# Binding a helical face of Cgi121

The surface in question belongs to Cgi121, an archaeal regulatory protein. It is mostly helical, with exposed hydrophobic side chains lying among glutamates and lysines, and a 75-residue minibinder covers it with its strands and a nearby loop.

Target sequence: MIYILEGTIFIDNVESFLDKIKKISKEKNITIQVLDADKLAGKEHIKFAVEKAMNSFKTGTNIANDLAKEIMLYASGTRQISKAIRLGIHKGENNIALVAVGEEADLSAFNEIKPKPVLEYNESKKEAVMEVFNITDEEIEAVGKEKIPELVLERVALVDVIK

Starting binder: MEFLPYGSSVKLKNVSPELLALFKEAAKKHFKDEDIDALLKSDNLNAFAGKLPDGDIAIGIIKKDGKHFAERIKV

Predicted complex (target, then binder):
Amino acid sequence: MIYILEGTIFIDNVESFLDKIKKISKEKNITIQVLDADKLAGKEHIKFAVEKAMNSFKTGTNIANDLAKEIMLYASGTRQISKAIRLGIHKGENNIALVAVGEEADLSAFNEIKPKPVLEYNESKKEAVMEVFNITDEEIEAVGKEKIPELVLERVALVDVIK
Amino acid sequence: MEFLPYGSSVKLKNVSPELLALFKEAAKKHFKDEDIDALLKSDNLNAFAGKLPDGDIAIGIIKKDGKHFAERIKV
Repeated sequence: MIYILEGTIFIDNVESFLDKIKKISKEKNITIQVLDADKLAGKEHIKFAVEKAMNSFKTGTNIANDLAKEIMLYASGTRQISKAIRLGIHKGENNIALVAVGEEADLSAFNEIKPKPVLEYNESKKEAVMEVFNITDEEIEAVGKEKIPELVLERVALVDVIK
Repeated sequence: MEFLPYGSSVKLKNVSPELLALFKEAAKKHFKDEDIDALLKSDNLNAFAGKLPDGDIAIGIIKKDGKHFAERIKV
């Protein structure tokens, strides 16, 4: 099952927060990935990326050696970890989606995340999303800017085609 | 056929007969046991086609239920 906790968080030390995620992931036997919500195109973007990542492990075609990394690769629309880290968190104030995959998800240990609807796509995300996913003005002219969330899903679908 | 770079959304009603045939062939492989003609006439999918950097084309369909494919077609 896929669980998403979206909200805001101040991160003083990125490495410490990632270590906390790793520890809880191991303790609860669940996969946890954290993504920069300013570069996400909604709940469907994450769900689609998670489904593709889980399927790549099921079929032995995974790009990365763990599911959390695989989710980040598909969510970013790339096979290159150096490009996927653009969806990573940073020091300071973050809008995030905390994504958990497992039978049950107890995310109560993440009380520093203040719930807020930051995942939904909106116009303020347009420039960042177009940059991350290489969406061009030519594409926008052809299909309309309201289609940007769909274009992101198409980029995720292309990960298995791109080499 | 003229393609935008990289997997642009397309309306299957507006694509060339050649491109529509490519979508039909790919959909038959990936969506077995479905009425492909009915599917491709519906509004319950997003289709995309685009030119890859090496000159091949990519096509794909994402259905509303999340089932999908993407395929490279060598040109």

Every structure here is computed, and every gain, loss or tie is an estimate rather than a measurement.

Initially, binder N46, F48 and I62 lie against the target helix carrying E150, L153, E154, A157 and L158. Binder H68 meets target F48 and K52, while binder R72 reaches target V161. Note that both chains have an F48. Each mutant is made from the reference, the best design so far, and compared with it. Mutations always refer to the binder.

## N46W

The predicted effect of N46W is positive. On the first strand, asparagine touches only target E150. Tryptophan spreads across target V143, K147, E150 and L151 and hydrogen-bonds to E154, although binder I62 loses touch with E154. The indole probably suits this site because it combines a broad nonpolar face with an NH donor. This mutant becomes the reference.

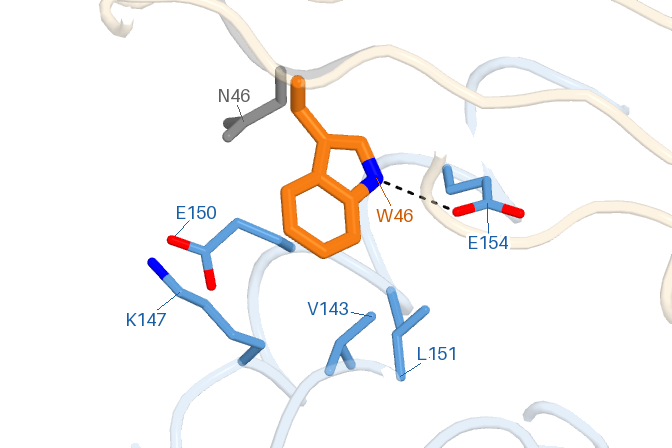
N46W beside target V143, K147, E150, L151 and E154, with the old side chain gray, the new one orange and target residues blue. The close-ups each come from a single predicted structure, whose polar contacts are dashed; the discussion ignores those that don't recur across predictions.

## W46E

W46E underperforms badly in silico, and the binder can no longer be placed reliably. Glutamate gives up the ring and its donor, and would bring a negative charge close to target E150 and E154, a likely source of repulsion. W46 stays.

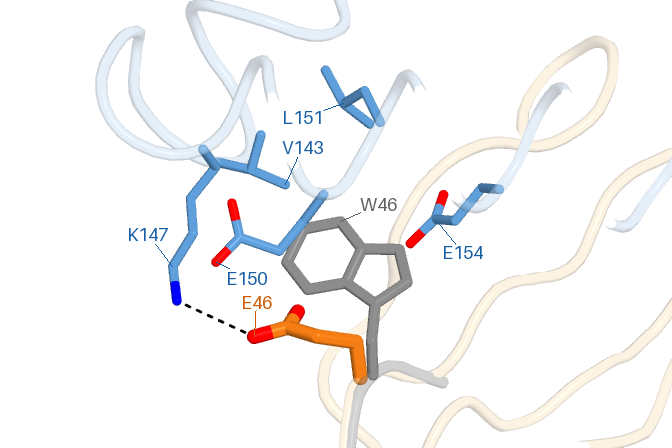
W46E with target V143, K147, E150, L151 and E154.

## S8K

For S8K, the predicted effect is negative. The backbone of this loop serine hydrogen-bonds to target E154, whereas the lysine only grazes that residue. Losing the bond may explain why a positive charge brings no benefit here. Serine is kept.

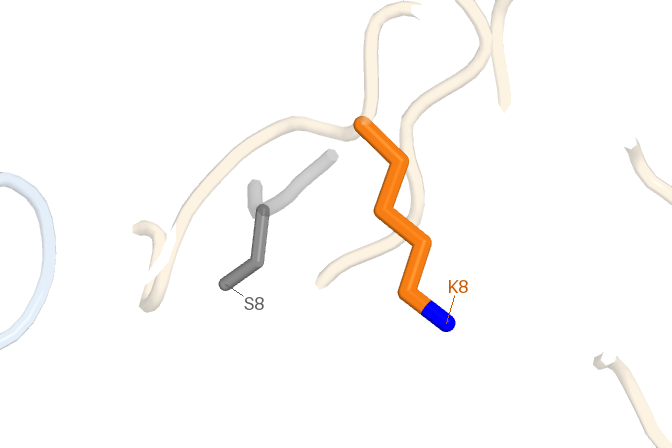
S8K, with the old binder overlaid on the new pose and no target residue near enough to draw.

## L45V

L45V outperforms the reference in silico. Neither side chain at this first-strand position keeps contact with the target, so contacts do not explain the gain. Valine favors strands and might steady the one bearing W46. The reference now carries N46W and L45V.

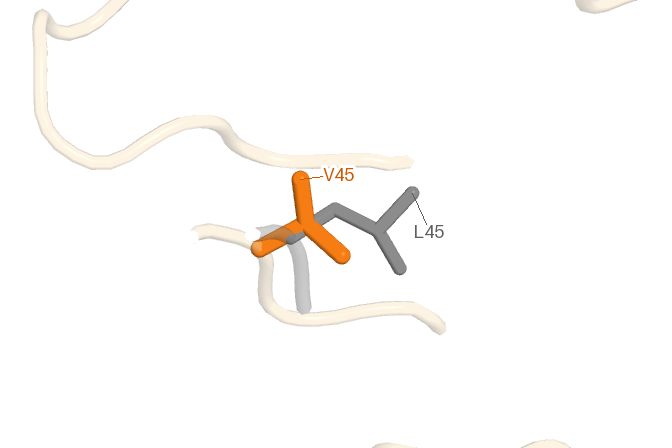
L45V, with no target residue close enough to show.

## H68Y

H68Y has a negative predicted effect. On the third strand, both histidine and tyrosine rest against target F48 and K52 and hydrogen-bond to K52. The unchanged contacts leave the loss unexplained, though the longer tyrosine may fit less comfortably. Histidine remains.

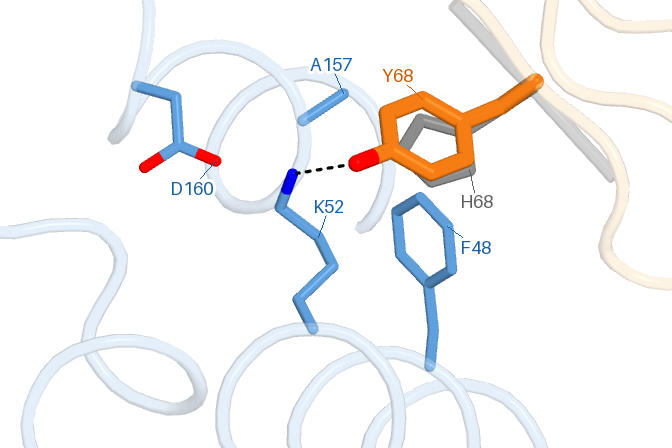
H68Y among target F48, K52, A157 and D160.

## S9V

The predicted effect of S9V is neutral. Although S9 hydrogen-bonds to target E154 in the starting design, it has no lasting contact in the current reference, and valine makes none either. The mutation is not adopted.

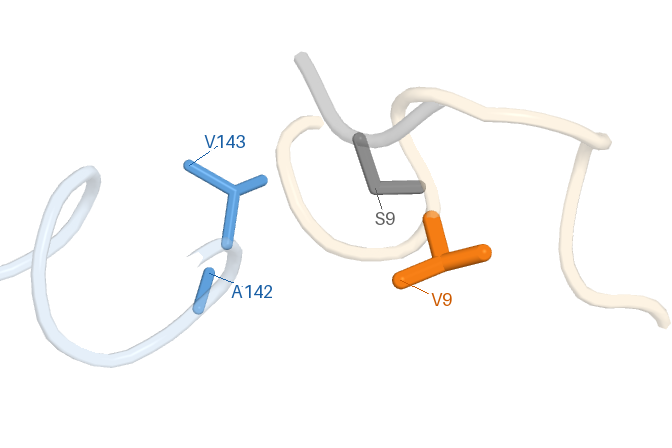
S9V near target A142 and V143.

## F48Y

Binder F48Y ties with the reference in silico. Either ring lies from the first strand across target E154 and L158, and the mutant adds a contact elsewhere, between binder L4 and target E138. The extra hydroxyl seems tolerated but unrewarded, so phenylalanine stays.

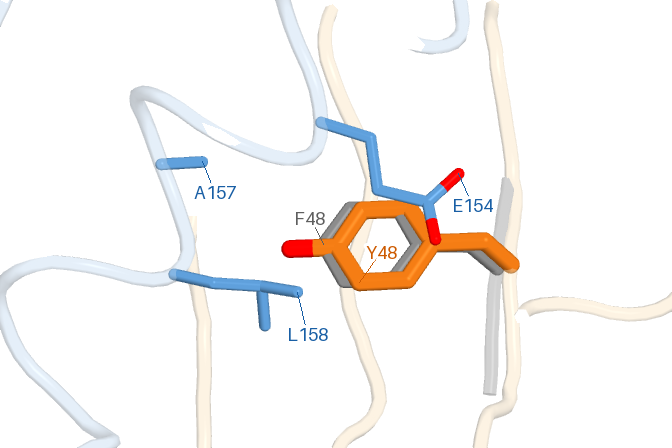
Binder F48Y against target E154, A157 and L158.

## R72K

With R72K, the predicted effect is negligible. Arginine on the third strand hydrogen-bonds to the backbone of target V161; lysine simply leans on that residue, and the binder shifts position. The bond appears dispensable, but the reference keeps arginine.

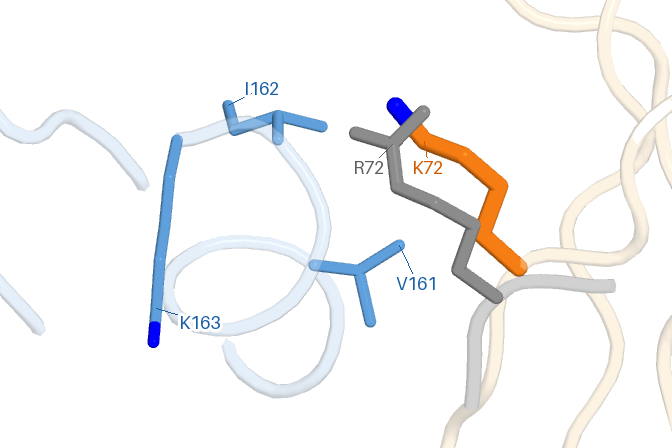
R72K beside target V161, I162 and K163.

## F3W

F3W performs about as well as the reference in silico. The loop phenylalanine touches target L158, and tryptophan extends to R155 as well. More ring surface alone apparently adds little here, and the mutation is set aside.

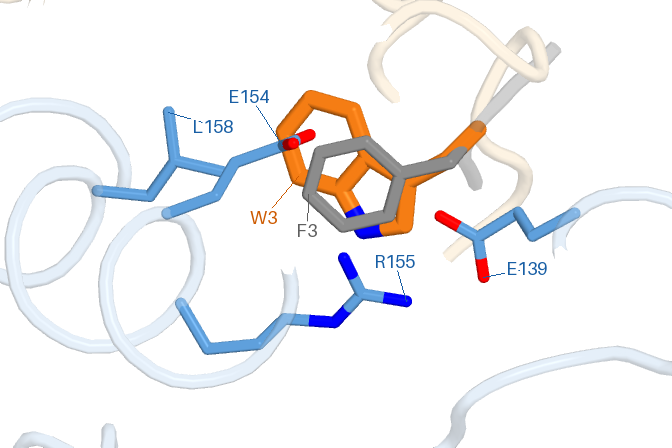
F3W with target E139, E154, R155 and L158.

## F48M

Binder F48M underperforms in silico. Methionine still reaches target E154 and L158, but binder A70 loses contact with target A157. A flexible chain may support this part of the interface less well than the flat ring of phenylalanine or tyrosine. The reference is unchanged.

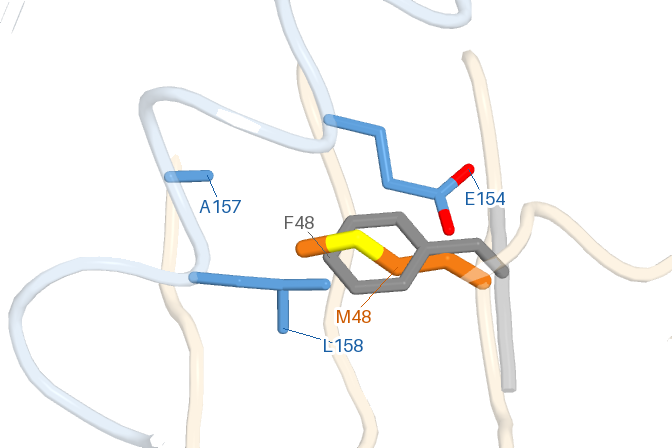
Binder F48M against target E154, A157 and L158.

## H68I

The predicted effect of H68I is strongly negative, with no dependable model of the complex. Isoleucine is branched and its side chain cannot form histidine's hydrogen bond to target K52. Since tyrosine keeps that bond and still falls short, both polarity and shape probably matter. H68 is retained.

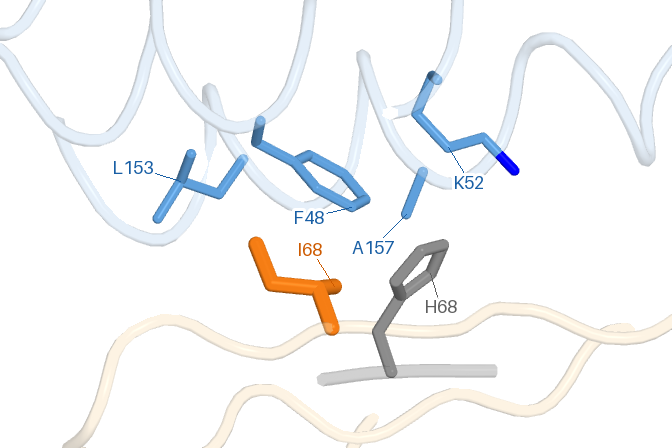
H68I among target F48, K52, L153 and A157.

## W46N

Reverting with W46N has a large negative predicted effect. Asparagine touches only target E150, giving up V143, K147, L151 and the hydrogen bond to E154. The binder shifts, and its A70 leaves target A157. New contacts from binder L4 to target E138 and E139, and a backbone hydrogen bond from binder S9 to target E154, fail to compensate. Tryptophan stays, apparently needed even with V45 present.

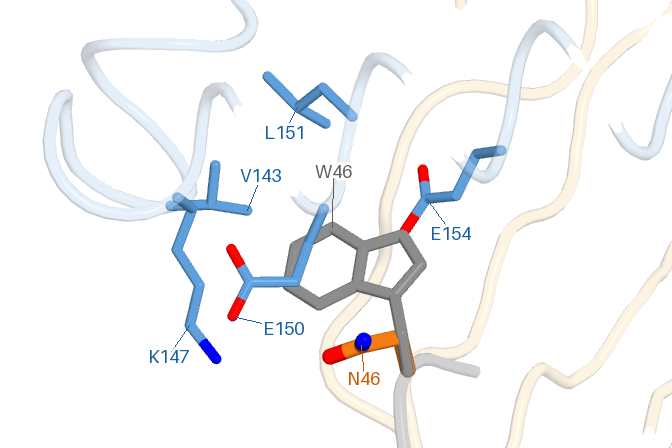
W46N with target V143, K147, E150, L151 and E154.

## A70Y

In silico, A70Y underperforms by a wide margin and yields no trustworthy binding arrangement. The third-strand alanine sits against target A157. Contact between such small side chains suggests a close approach with no room for a tyrosine ring, and alanine is kept.

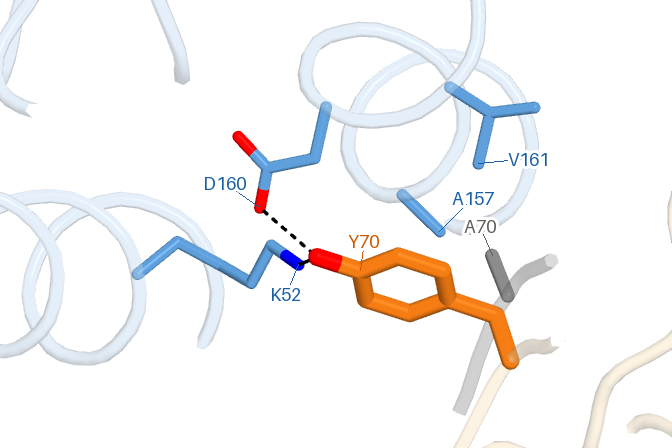
A70Y near target K52, A157, D160 and V161.

## F3Y

F3Y outperforms the reference in silico. Tyrosine preserves the contact with target L158, adds R155 and hydrogen-bonds to E154. Tryptophan also reaches R155 without any gain, so the hydrogen bond is the likelier cause: a hydroxyl is a good donor to a carboxylate. Y3 joins V45 and W46 in the reference.

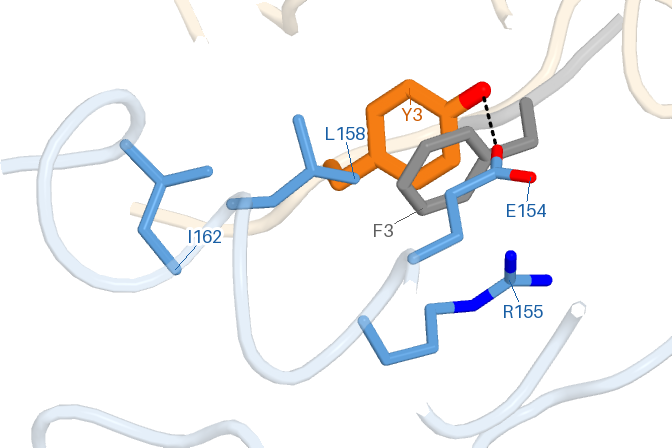
F3Y with target E154, R155, L158 and I162, the old binder overlaid on the new pose.

## W46R

For W46R, the predicted effect is sharply negative, and the binder's placement becomes uncertain. Arginine could in principle pair with target E150 or E154, but it is a poor substitute for an indole over V143 and L151. Together with asparagine and glutamate, it suggests that polar groups alone cannot satisfy this site. W46 remains.

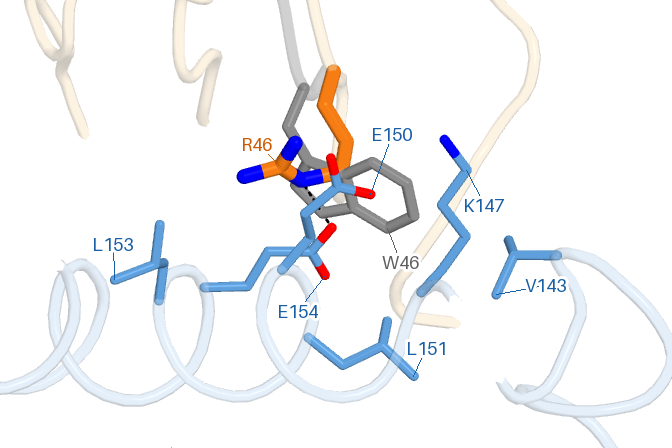
W46R among target V143, K147, E150, L151, L153 and E154.

## L4K

L4K is level with the reference in silico. Neither leucine nor lysine at this loop position stays in touch with the target, consistent with a tolerant site. Leucine is left in place.

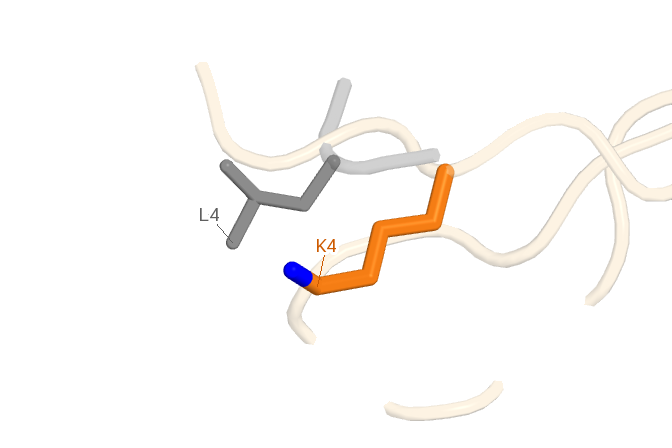
L4K, with the old binder overlaid on the new pose and no target residue within drawing range.

## F23Y

The predicted effect of F23Y is negative. This residue in the first helix has no persistent target contact in either form, so the interface offers no explanation. The hydroxyl might disturb the binder's own packing. F23 stays.

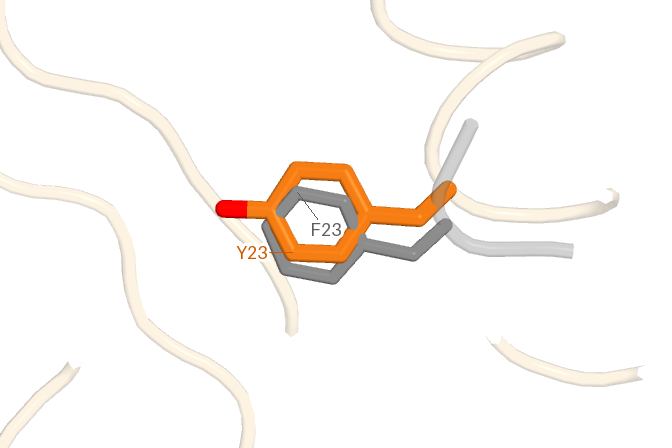
F23Y, with no target residue near enough to appear.

## I62F

I62F underperforms severely in silico. From the second strand, isoleucine fits against target F48, L153 and A157; phenylalanine touches these and E154 too. The ring may crowd a space that isoleucine already fills, a reminder that added contact need not mean a better fit. Isoleucine is retained.

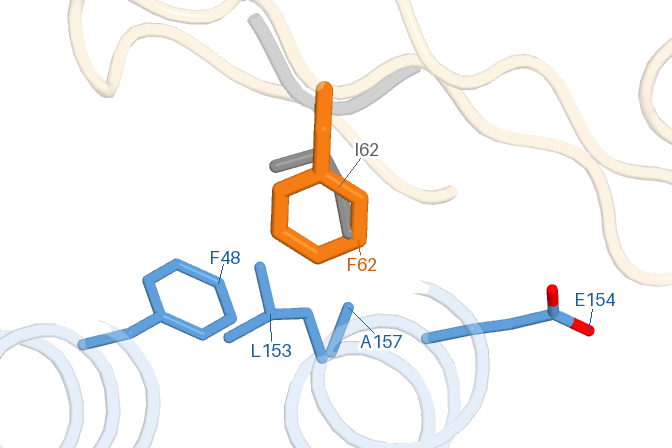
I62F against target F48, L153, E154 and A157.

## F48V

Binder F48V has a strongly negative predicted effect, leaving no credible docked structure. Valine is probably too short to cover target E154 and L158 as phenylalanine does. The series suggests a need for both reach and flatness: tyrosine ties, methionine loses ground and valine loses much more. The reference stands.

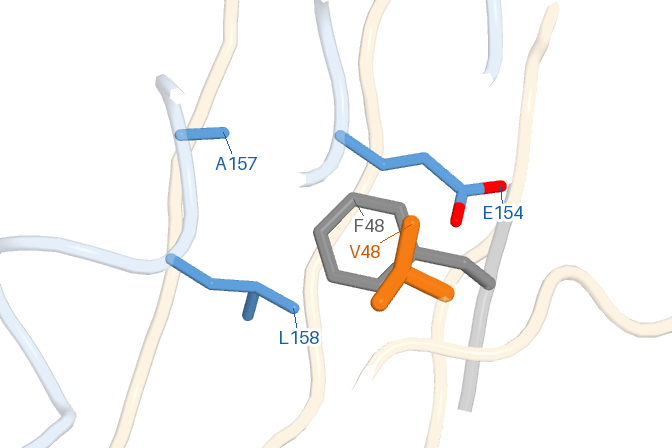
Binder F48V with target E154, A157 and L158.

## The resulting design

The best design carries F3Y, L45V and N46W. It far outperforms the starting binder in silico, and its interface is predicted with confidence.

Final binder: MEYLPYGSSVKLKNVSPELLALFKEAAKKHFKDEDIDALLKSDNVWAFAGKLPDGDIAIGIIKKDGKHFAERIKV

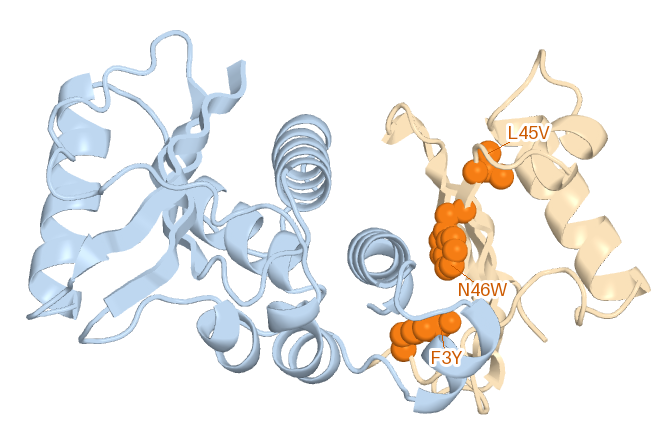
The final complex, with the target pale blue, the binder pale orange and side chains that differ from the start as orange spheres.

## What this target wants

The predictions favor aromatic side chains arranged around target E154. Binder W46 covers the patch formed by target V143, K147, E150 and L151, with binder K11 also touching V143. Binder position 48 needs phenylalanine or tyrosine over target E154 and L158, and position 3 does best with tyrosine against target R155 and L158. Both W46 and Y3 pair nonpolar contact with a hydrogen bond to E154.

Elsewhere the models prefer compact residues: binder I62 against target F48, L153 and A157, binder A70 opposite target A157, and binder H68 hydrogen-bonded to target K52. They also favor S8 and, away from the interface, V45 and F23. Binder positions 4, 9 and 72 tolerate the substitutions tried.

For predicted binding, avoid small or charged residues at binder position 46, non-aromatic ones at 48, bulky rings at 62 and 70, and tyrosine or isoleucine at 68.